# Ranking nanobody variants against a Mesorhizobium DUF982 protein

The target, a DUF982 domain-containing protein from an unclassified Mesorhizobium: MQRHLPPNAFYPEDLDVLKRVFDVLCRERGCQPGSPDAEATALLLVNLFESGRRTEEELLEAIQTTQAYRKAS

The starting nanobody (VHH): QVQLVETGGGLVQPGGSLRLSCTASGFTFSDYSMNWVRQAPGKGLEWLSGISGRNGIMSYADSVKGRFTISRDNAKNTLYLQMNSLQPDDTAVYFCARGPRDSNPFDFGIPDYWGQGTQVTVSS

This is the structural model for those sequences.
């Protein structure tokens, strides 16, 4: 039987990728820690990652074209 | 002052389950990622699992994934670890540890405050 991580659970190496992308995006937007914008950015990254984007470049490319991110900027 | 108090340890047979709790005070619990770390007799610290402050982002060490579940209740300032399928190698002191402030919800970081620990013993 295959074992899957629960929803919102990530391997440590995948967290490293998400961490770097989050830092880049929040630097660009100037989001403050714990702000609604920061929380929305984190949720968006989780959704993109779970849909199949795994690398820093894939995540950055996908989020730059995402309608929800453009509305938040 | 920051306090972390672990409870729920004890003696359990192999294959058994325990649920650890950690009650936090002295800081805004929901602003911080939290971790479980253990130390087996004569060994160093082993990180087990972490959880973000608000976003429910979690991670597990390979040694415990599928058997242990981290969770938190921010309304009760409490962190939990559900431990299933316990084996003698899980015998250790289990510590609750506060991670970095939740500036990056994917960063569980190096803990800055620790509880006193709770002993878990898995033996026949």
């Amino acid at each position: 039987m295959q074992r899957h991580l629960p929803p919102n659970a990530f391997y440590p190496e995948d967290l490293d990728v998400l961490k770097r992308v989050f830092d880049v995006l929040c630097r660009e937007r100037g989001c403050q820690p714990g702000s609604p914008d920061a929380e929305a950015t984190a949720l968006l990254l989780v959704n993109l990652f779970e849909s199949g984007r795994r690398t820093e470049e894939e995540l950055l490319e996908a989020i730059q074209t995402t309608q929800a991110y453009r509305k938040a900027s | 002052q920051v306090q972390l108090v672990e409870t729920g340890g004890g003696l359990v047979q192999p294959g058994g389950s325990l649920r650890l709790s950690c009650t936090a005070s002295g800081f805004t619990f929901s602003d911080y990622s939290m971790n479980w770390v253990r130390q087996a007799p004569g060994k160093g610290l082993e990180w087990l699992s972490g959880i973000s402050g608000r976003n429910g982002i979690m991670s597990y060490a390979d040694s415990v994934k599928g058997r242990f579940t981290i969770s938190r209740d921010n309304a009760k300032n409490t962190l939990y670890l559900q431990m299933n399928s316990l084996q003698p190698d899980d015998t250790a002191v289990y510590f609750c540890a506060r991670g970095p402030r939740d500036s990056n919800p994917f960063d569980f970081g190096i803990p800055d405050y620790w509880g006193q620990g709770t002993q878990v013993t898995v033996s026949s």

The site combined a helical face of the target, including Leu15, Lys19, Phe22 and Val46, with a loop around Asn8 to Tyr11. The binder's CDR3 lay against the helices, while CDR2 ran along the loop. Numbering is sequential along each chain and follows no antibody scheme. All structures and outcomes here came from computation, not experiment.

1. Bearing I110P, the binder was predicted to bind more strongly. Neither residue at this CDR3 position held a lasting contact with the target, but the binder's framework Trp47 now rested against target Pro12. Proline may have helped indirectly by restricting the loop's shape. This variant became the parent, the design on which further mutations were made.

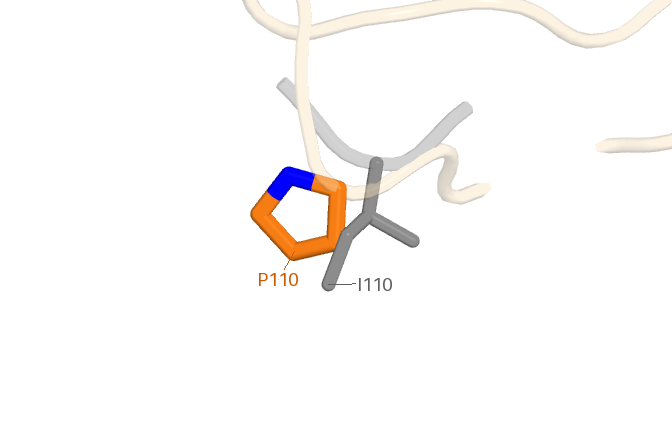
I110P, with no target residue near enough to draw; close-ups show old side chains in gray, new ones in orange and target residues in blue. Each close-up shows one of several predicted models, with close polar atoms joined by dashes; the text follows the consensus of the predictions, so the two can differ.

2. Once N104S was in the sequence, predicted affinity was lower. In CDR3, Asn104 had hydrogen-bonded to the target's Asp23 and Lys19 backbone while lying against Lys19 and Phe22. Serine kept only the Phe22 contact, probably being too short for those bonds. Binder Ser103 also left target Pro33, and gains at target Leu15 and Tyr11 did not compensate.

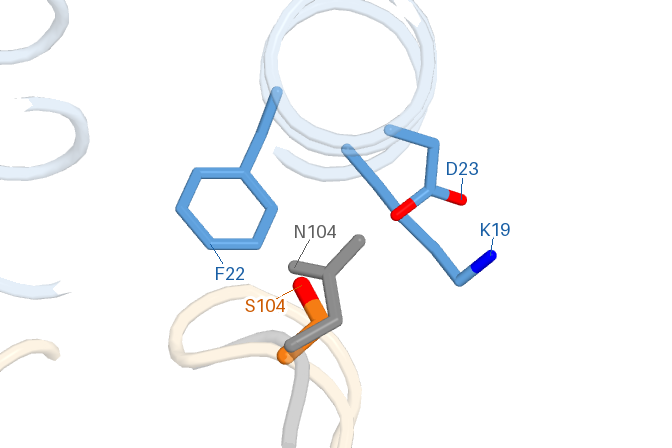
N104S with target Lys19, Phe22 and Asp23.

3. Of the parent and the N104F variant, the better predicted binder was the parent, by far. No reliable binding pose emerged. Phenylalanine cannot make asparagine's side-chain hydrogen bonds, and its ring may also have been too bulky here.

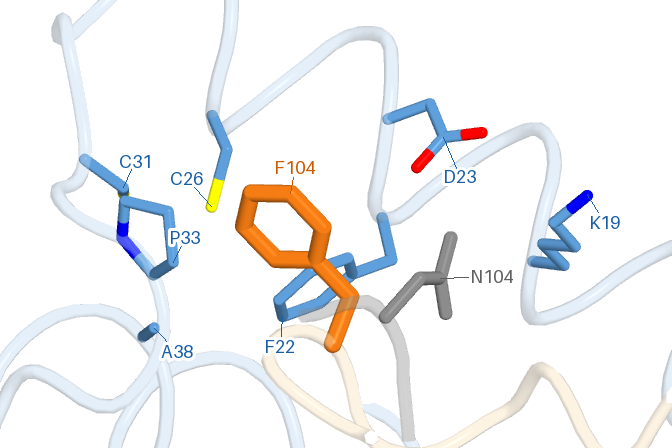
N104F with target residues including Lys19, Phe22, Asp23 and Pro33.

4. N55H, compared with the parent, produced roughly equivalent modelled binding. Asn55 in CDR2 had hydrogen-bonded to target Glu39, which histidine only grazed. That bond apparently contributed little, and the parent was kept.

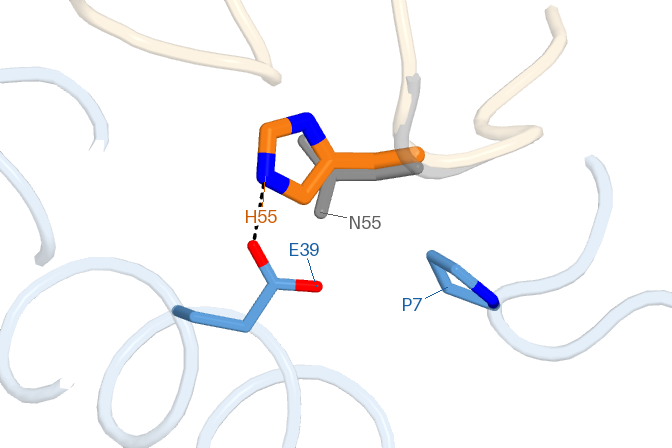
N55H with target Pro7 and Glu39.

5. Carrying F106Y, the binder was expected to bind less strongly. Phe106 in CDR3 sat among target Leu15, Leu18, Lys19, Phe22, Ala42, Leu45 and Val46. Tyrosine kept these neighbours and added a hydrogen bond to the Ala42 backbone. Burying a hydroxyl in such a hydrophobic pocket plausibly cost more than the bond returned.

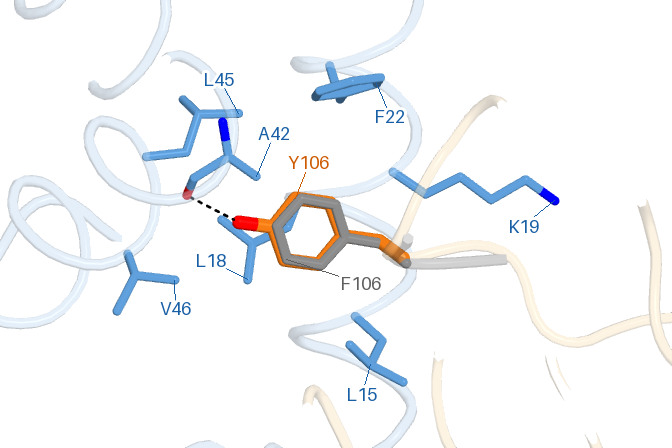
F106Y among target residues including Leu18, Phe22, Ala42 and Leu45.

6. With N104D+F108I in the sequence, computed affinity was far lower. The variant could not be placed reliably on the target. Aspartate may have been repelled by target Asp23, and isoleucine may have fitted poorly where binder Phe108 had met target Leu15, but the effects could not be separated.

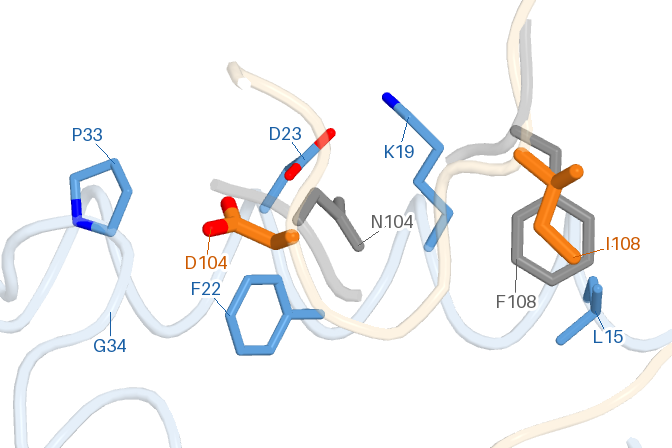
N104D+F108I with target residues including Leu15, Lys19, Phe22 and Asp23.

7. Between the parent and I57L+F106H, the prediction strongly favored the parent. Binder Ile57 had touched target Phe10 and Val46, and Phe106 had filled the pocket, but the variant had no dependable pose. A polar histidine among hydrophobic side chains was a likely problem, though the leucine could also have contributed.

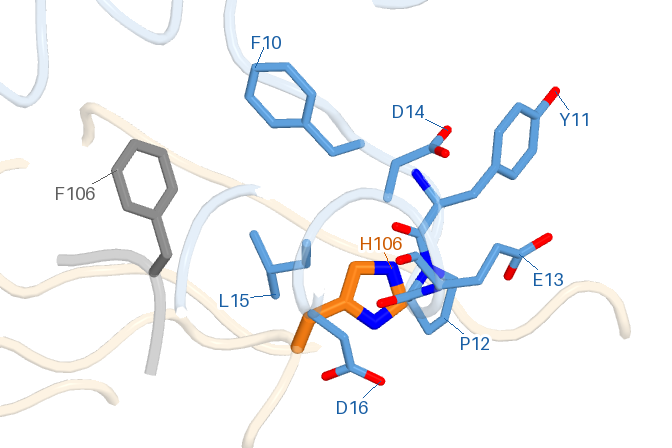
F106H, with the variant laid onto the parent's pose, and target residues including Phe10, Tyr11, Pro12 and Leu15.

8. F106I produced much looser predicted binding than the parent. The model gave no trustworthy pose. Hydrophobicity alone seemed insufficient for this pocket, since a short, branched side chain lacks the reach and flat surface of a phenyl ring.

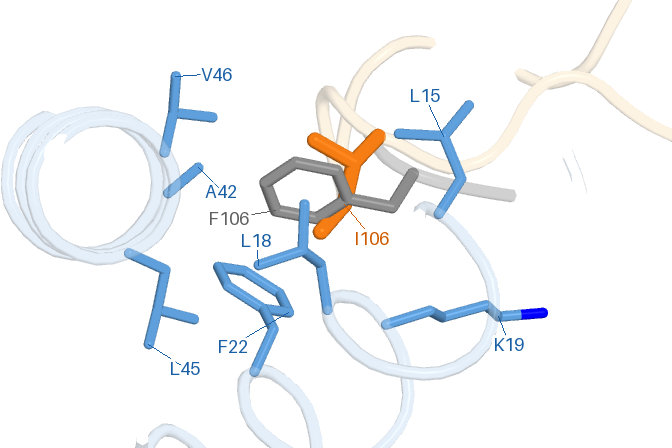
F106I among target residues including Leu15, Phe22, Ala42 and Val46.

9. Bearing S59D, the binder was predicted to bind far less strongly. Ser59 in CDR2 had hydrogen-bonded to the backbone of target Phe10, whereas the variant's placement was uncertain. A larger, charged group was probably hard to accommodate so close to the target's loop.

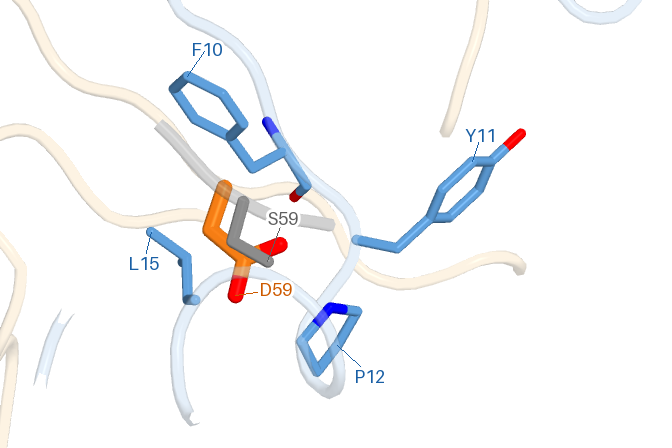
S59D with target Phe10, Tyr11, Pro12 and Leu15.

10. Once G56N was in place, modelled affinity was essentially unchanged. Both residues at this CDR2 position only brushed target Asn8, so the added side chain apparently had little to engage. The mutation was not kept.

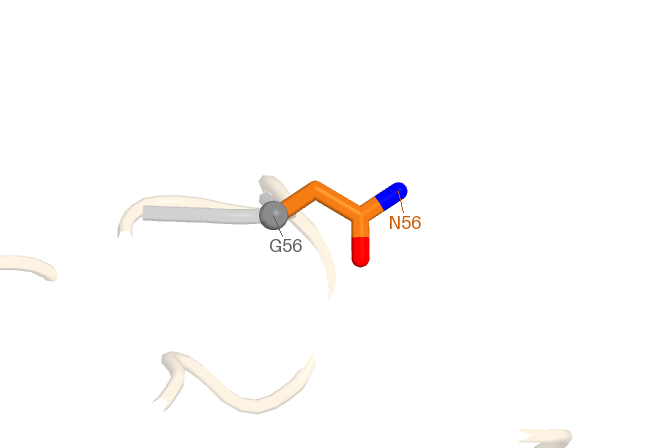
G56N, with no target residue close enough to be shown.

11. Of the parent and the S59G variant, the better predicted binder was the variant. Glycine gave up serine's hydrogen bond and hardly touched target Phe10 and Leu15, but neighbouring binder Tyr60 gained a backbone-to-backbone hydrogen bond with Phe10. Removing the side chain probably let the main chains draw closer. S59G was carried forward.

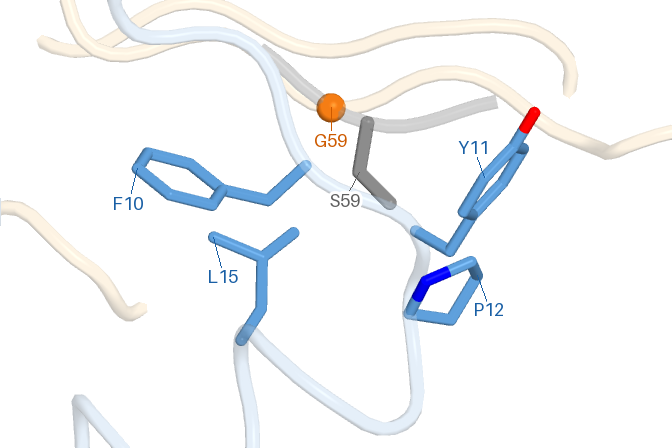
S59G with target Phe10, Tyr11, Pro12 and Leu15.

12. S103N gave about the same computed binding as the parent. Asparagine leaned on target Pro33 as serine had, with no new partner for its amide, and Ser103 stayed in CDR3.

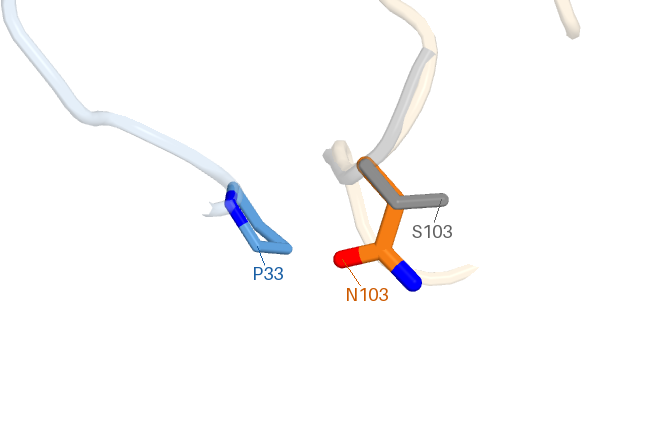
S103N beside target Pro33.

13. Carrying S103K+N104G, the binder was expected to bind much less strongly. Lys103 scarcely reached target Pro33, while Gly104 lost the hydrogen bonds to target Lys19 and Asp23 and only skimmed Phe22. This resembled the loss seen with N104S, although lysine's share remained unknown.

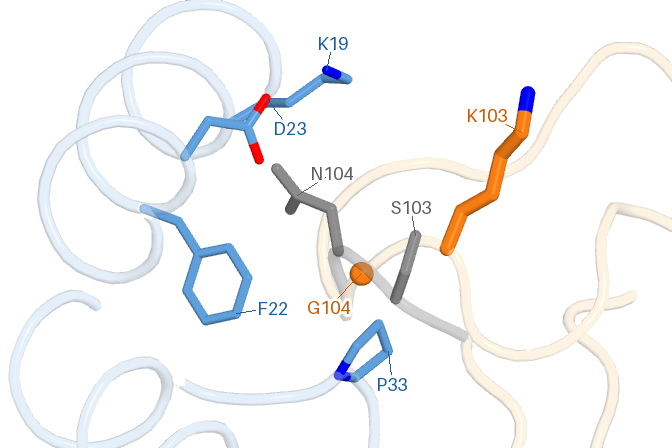
S103K+N104G with target Lys19, Phe22, Asp23 and Pro33.

14. With I57Y+G59I in the sequence, predicted affinity was far lower. Tyr57 added contacts with target Asn8 and Ala42, and Ile59 pressed against target Phe10 and Leu15. However, binder Tyr60 lost its backbone bond to Phe10, and binder Phe106 lost touch with target Leu45. The combined bulk may have wedged the surfaces apart.

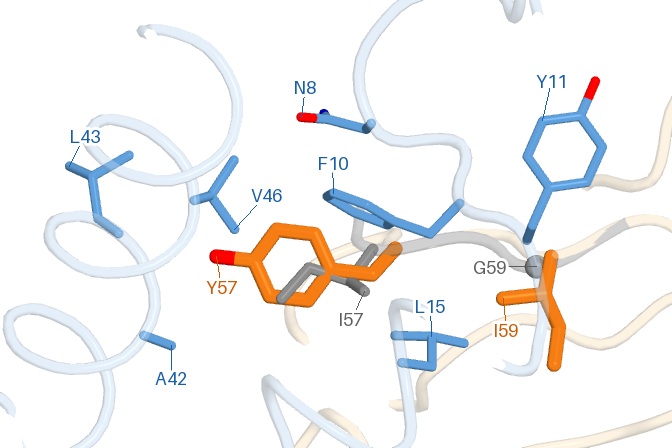
I57Y+G59I with target residues including Asn8, Phe10, Leu15 and Ala42.

15. Between the parent and N55L+F108L, the prediction favored the variant. Asn55 had only grazed target Asn8 and Glu39 in this parent, whereas Leu55 settled against Glu39 and Leu43. Leu108 kept phenylalanine's contact with target Leu15. The added hydrophobic packing was a plausible explanation, but neither mutation was tried alone. Both were carried forward.

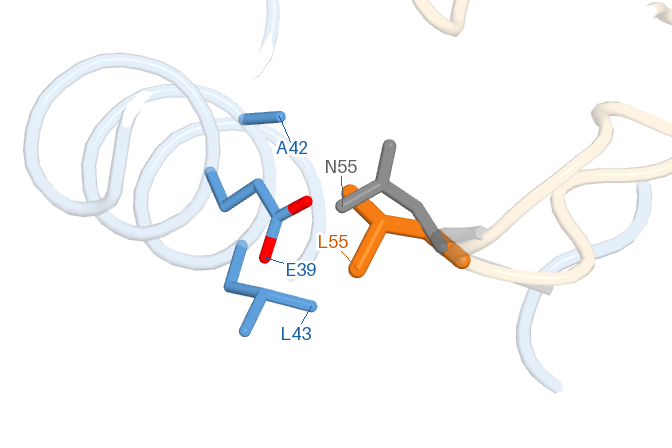
N55L with target Glu39, Ala42 and Leu43.

16. L55R+F106M produced far looser modelled binding than the parent. No convincing pose remained, even though arginine could in principle pair with target Glu39. Losing leucine's packing, putting a flexible methionine in the Phe106 pocket, or both could have been responsible.

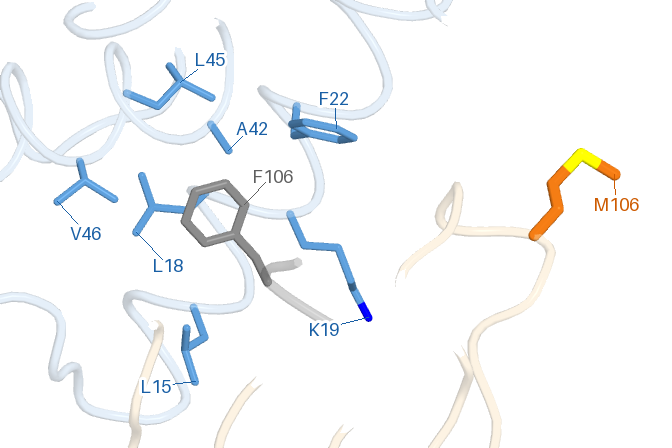
F106M, with the variant laid onto the parent's pose, among target residues including Leu15, Phe22 and Val46.

17. Bearing N104F+F106I, the binder was predicted to bind far less strongly. The complex had no well-defined arrangement, as with each mutation alone in an earlier parent. A ring at binder position 104 apparently could not replace the lost hydrogen bonds and pocket packing.

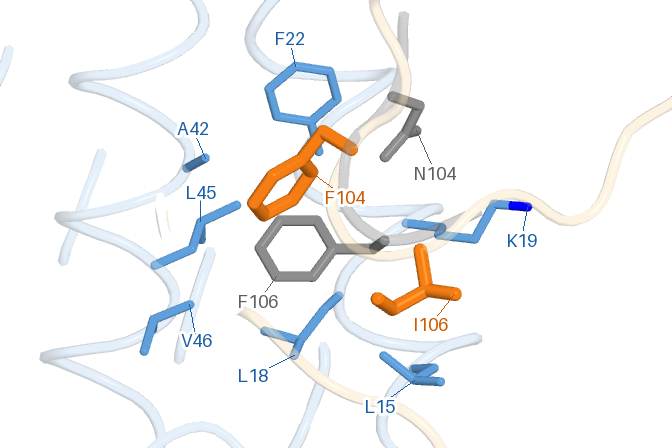
N104F+F106I with target residues including Leu15, Lys19, Phe22 and Val46.

18. Once G59T was in the sequence, computed affinity was lower. Threonine hydrogen-bonded to the target's Phe10 backbone and touched Leu15, but binder Tyr60 lost its backbone bond and binder Trp47 left target Pro12. This again suggested that a side chain here obstructed close approach.

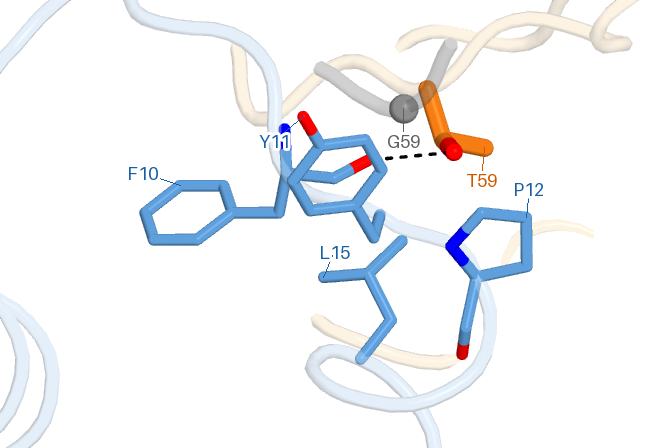
G59T with target Phe10, Tyr11, Pro12 and Leu15.

The best design overall carried N55L+S59G+F108L+I110P. It had a confidently modelled interface and was predicted to bind far better than the start.

Its sequence: QVQLVETGGGLVQPGGSLRLSCTASGFTFSDYSMNWVRQAPGKGLEWLSGISGRLGIMGYADSVKGRFTISRDNAKNTLYLQMNSLQPDDTAVYFCARGPRDSNPFDLGPPDYWGQGTQVTVSS

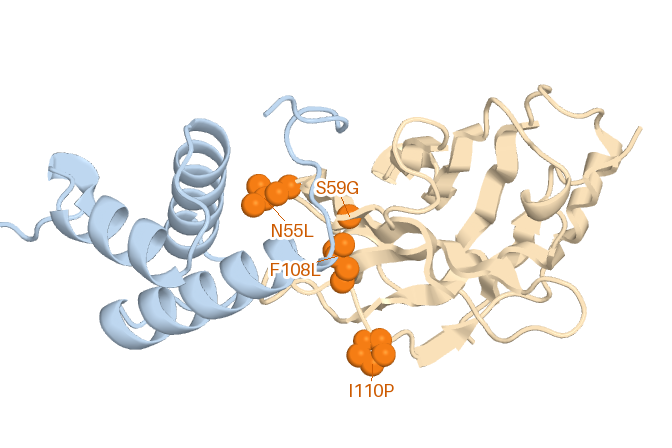
The whole final complex, with the target in pale blue, the binder in pale orange and side chains that differ from the start as orange spheres.

Against the target's helices, the predictions favored phenylalanine at binder position 106 to fill the hydrophobic pocket, and asparagine at 104 to hydrogen-bond with target Asp23 and the Lys19 backbone. Every variant that replaced either ranked lower. Along the target's loop, they favored backbone pairing through binder Met58 and Tyr60, with glycine between them. Hydrophobic side chains at binder positions 55, 57 and 108 completed the packing, and proline was preferred at 110. The single mutations at 56 and 103 made little difference.

The predictions argued against a polar or non-aromatic residue at 106, losing the amide at 104, and bulk or charge at 59. They also disfavored extra side-chain contacts that came at the expense of backbone pairing.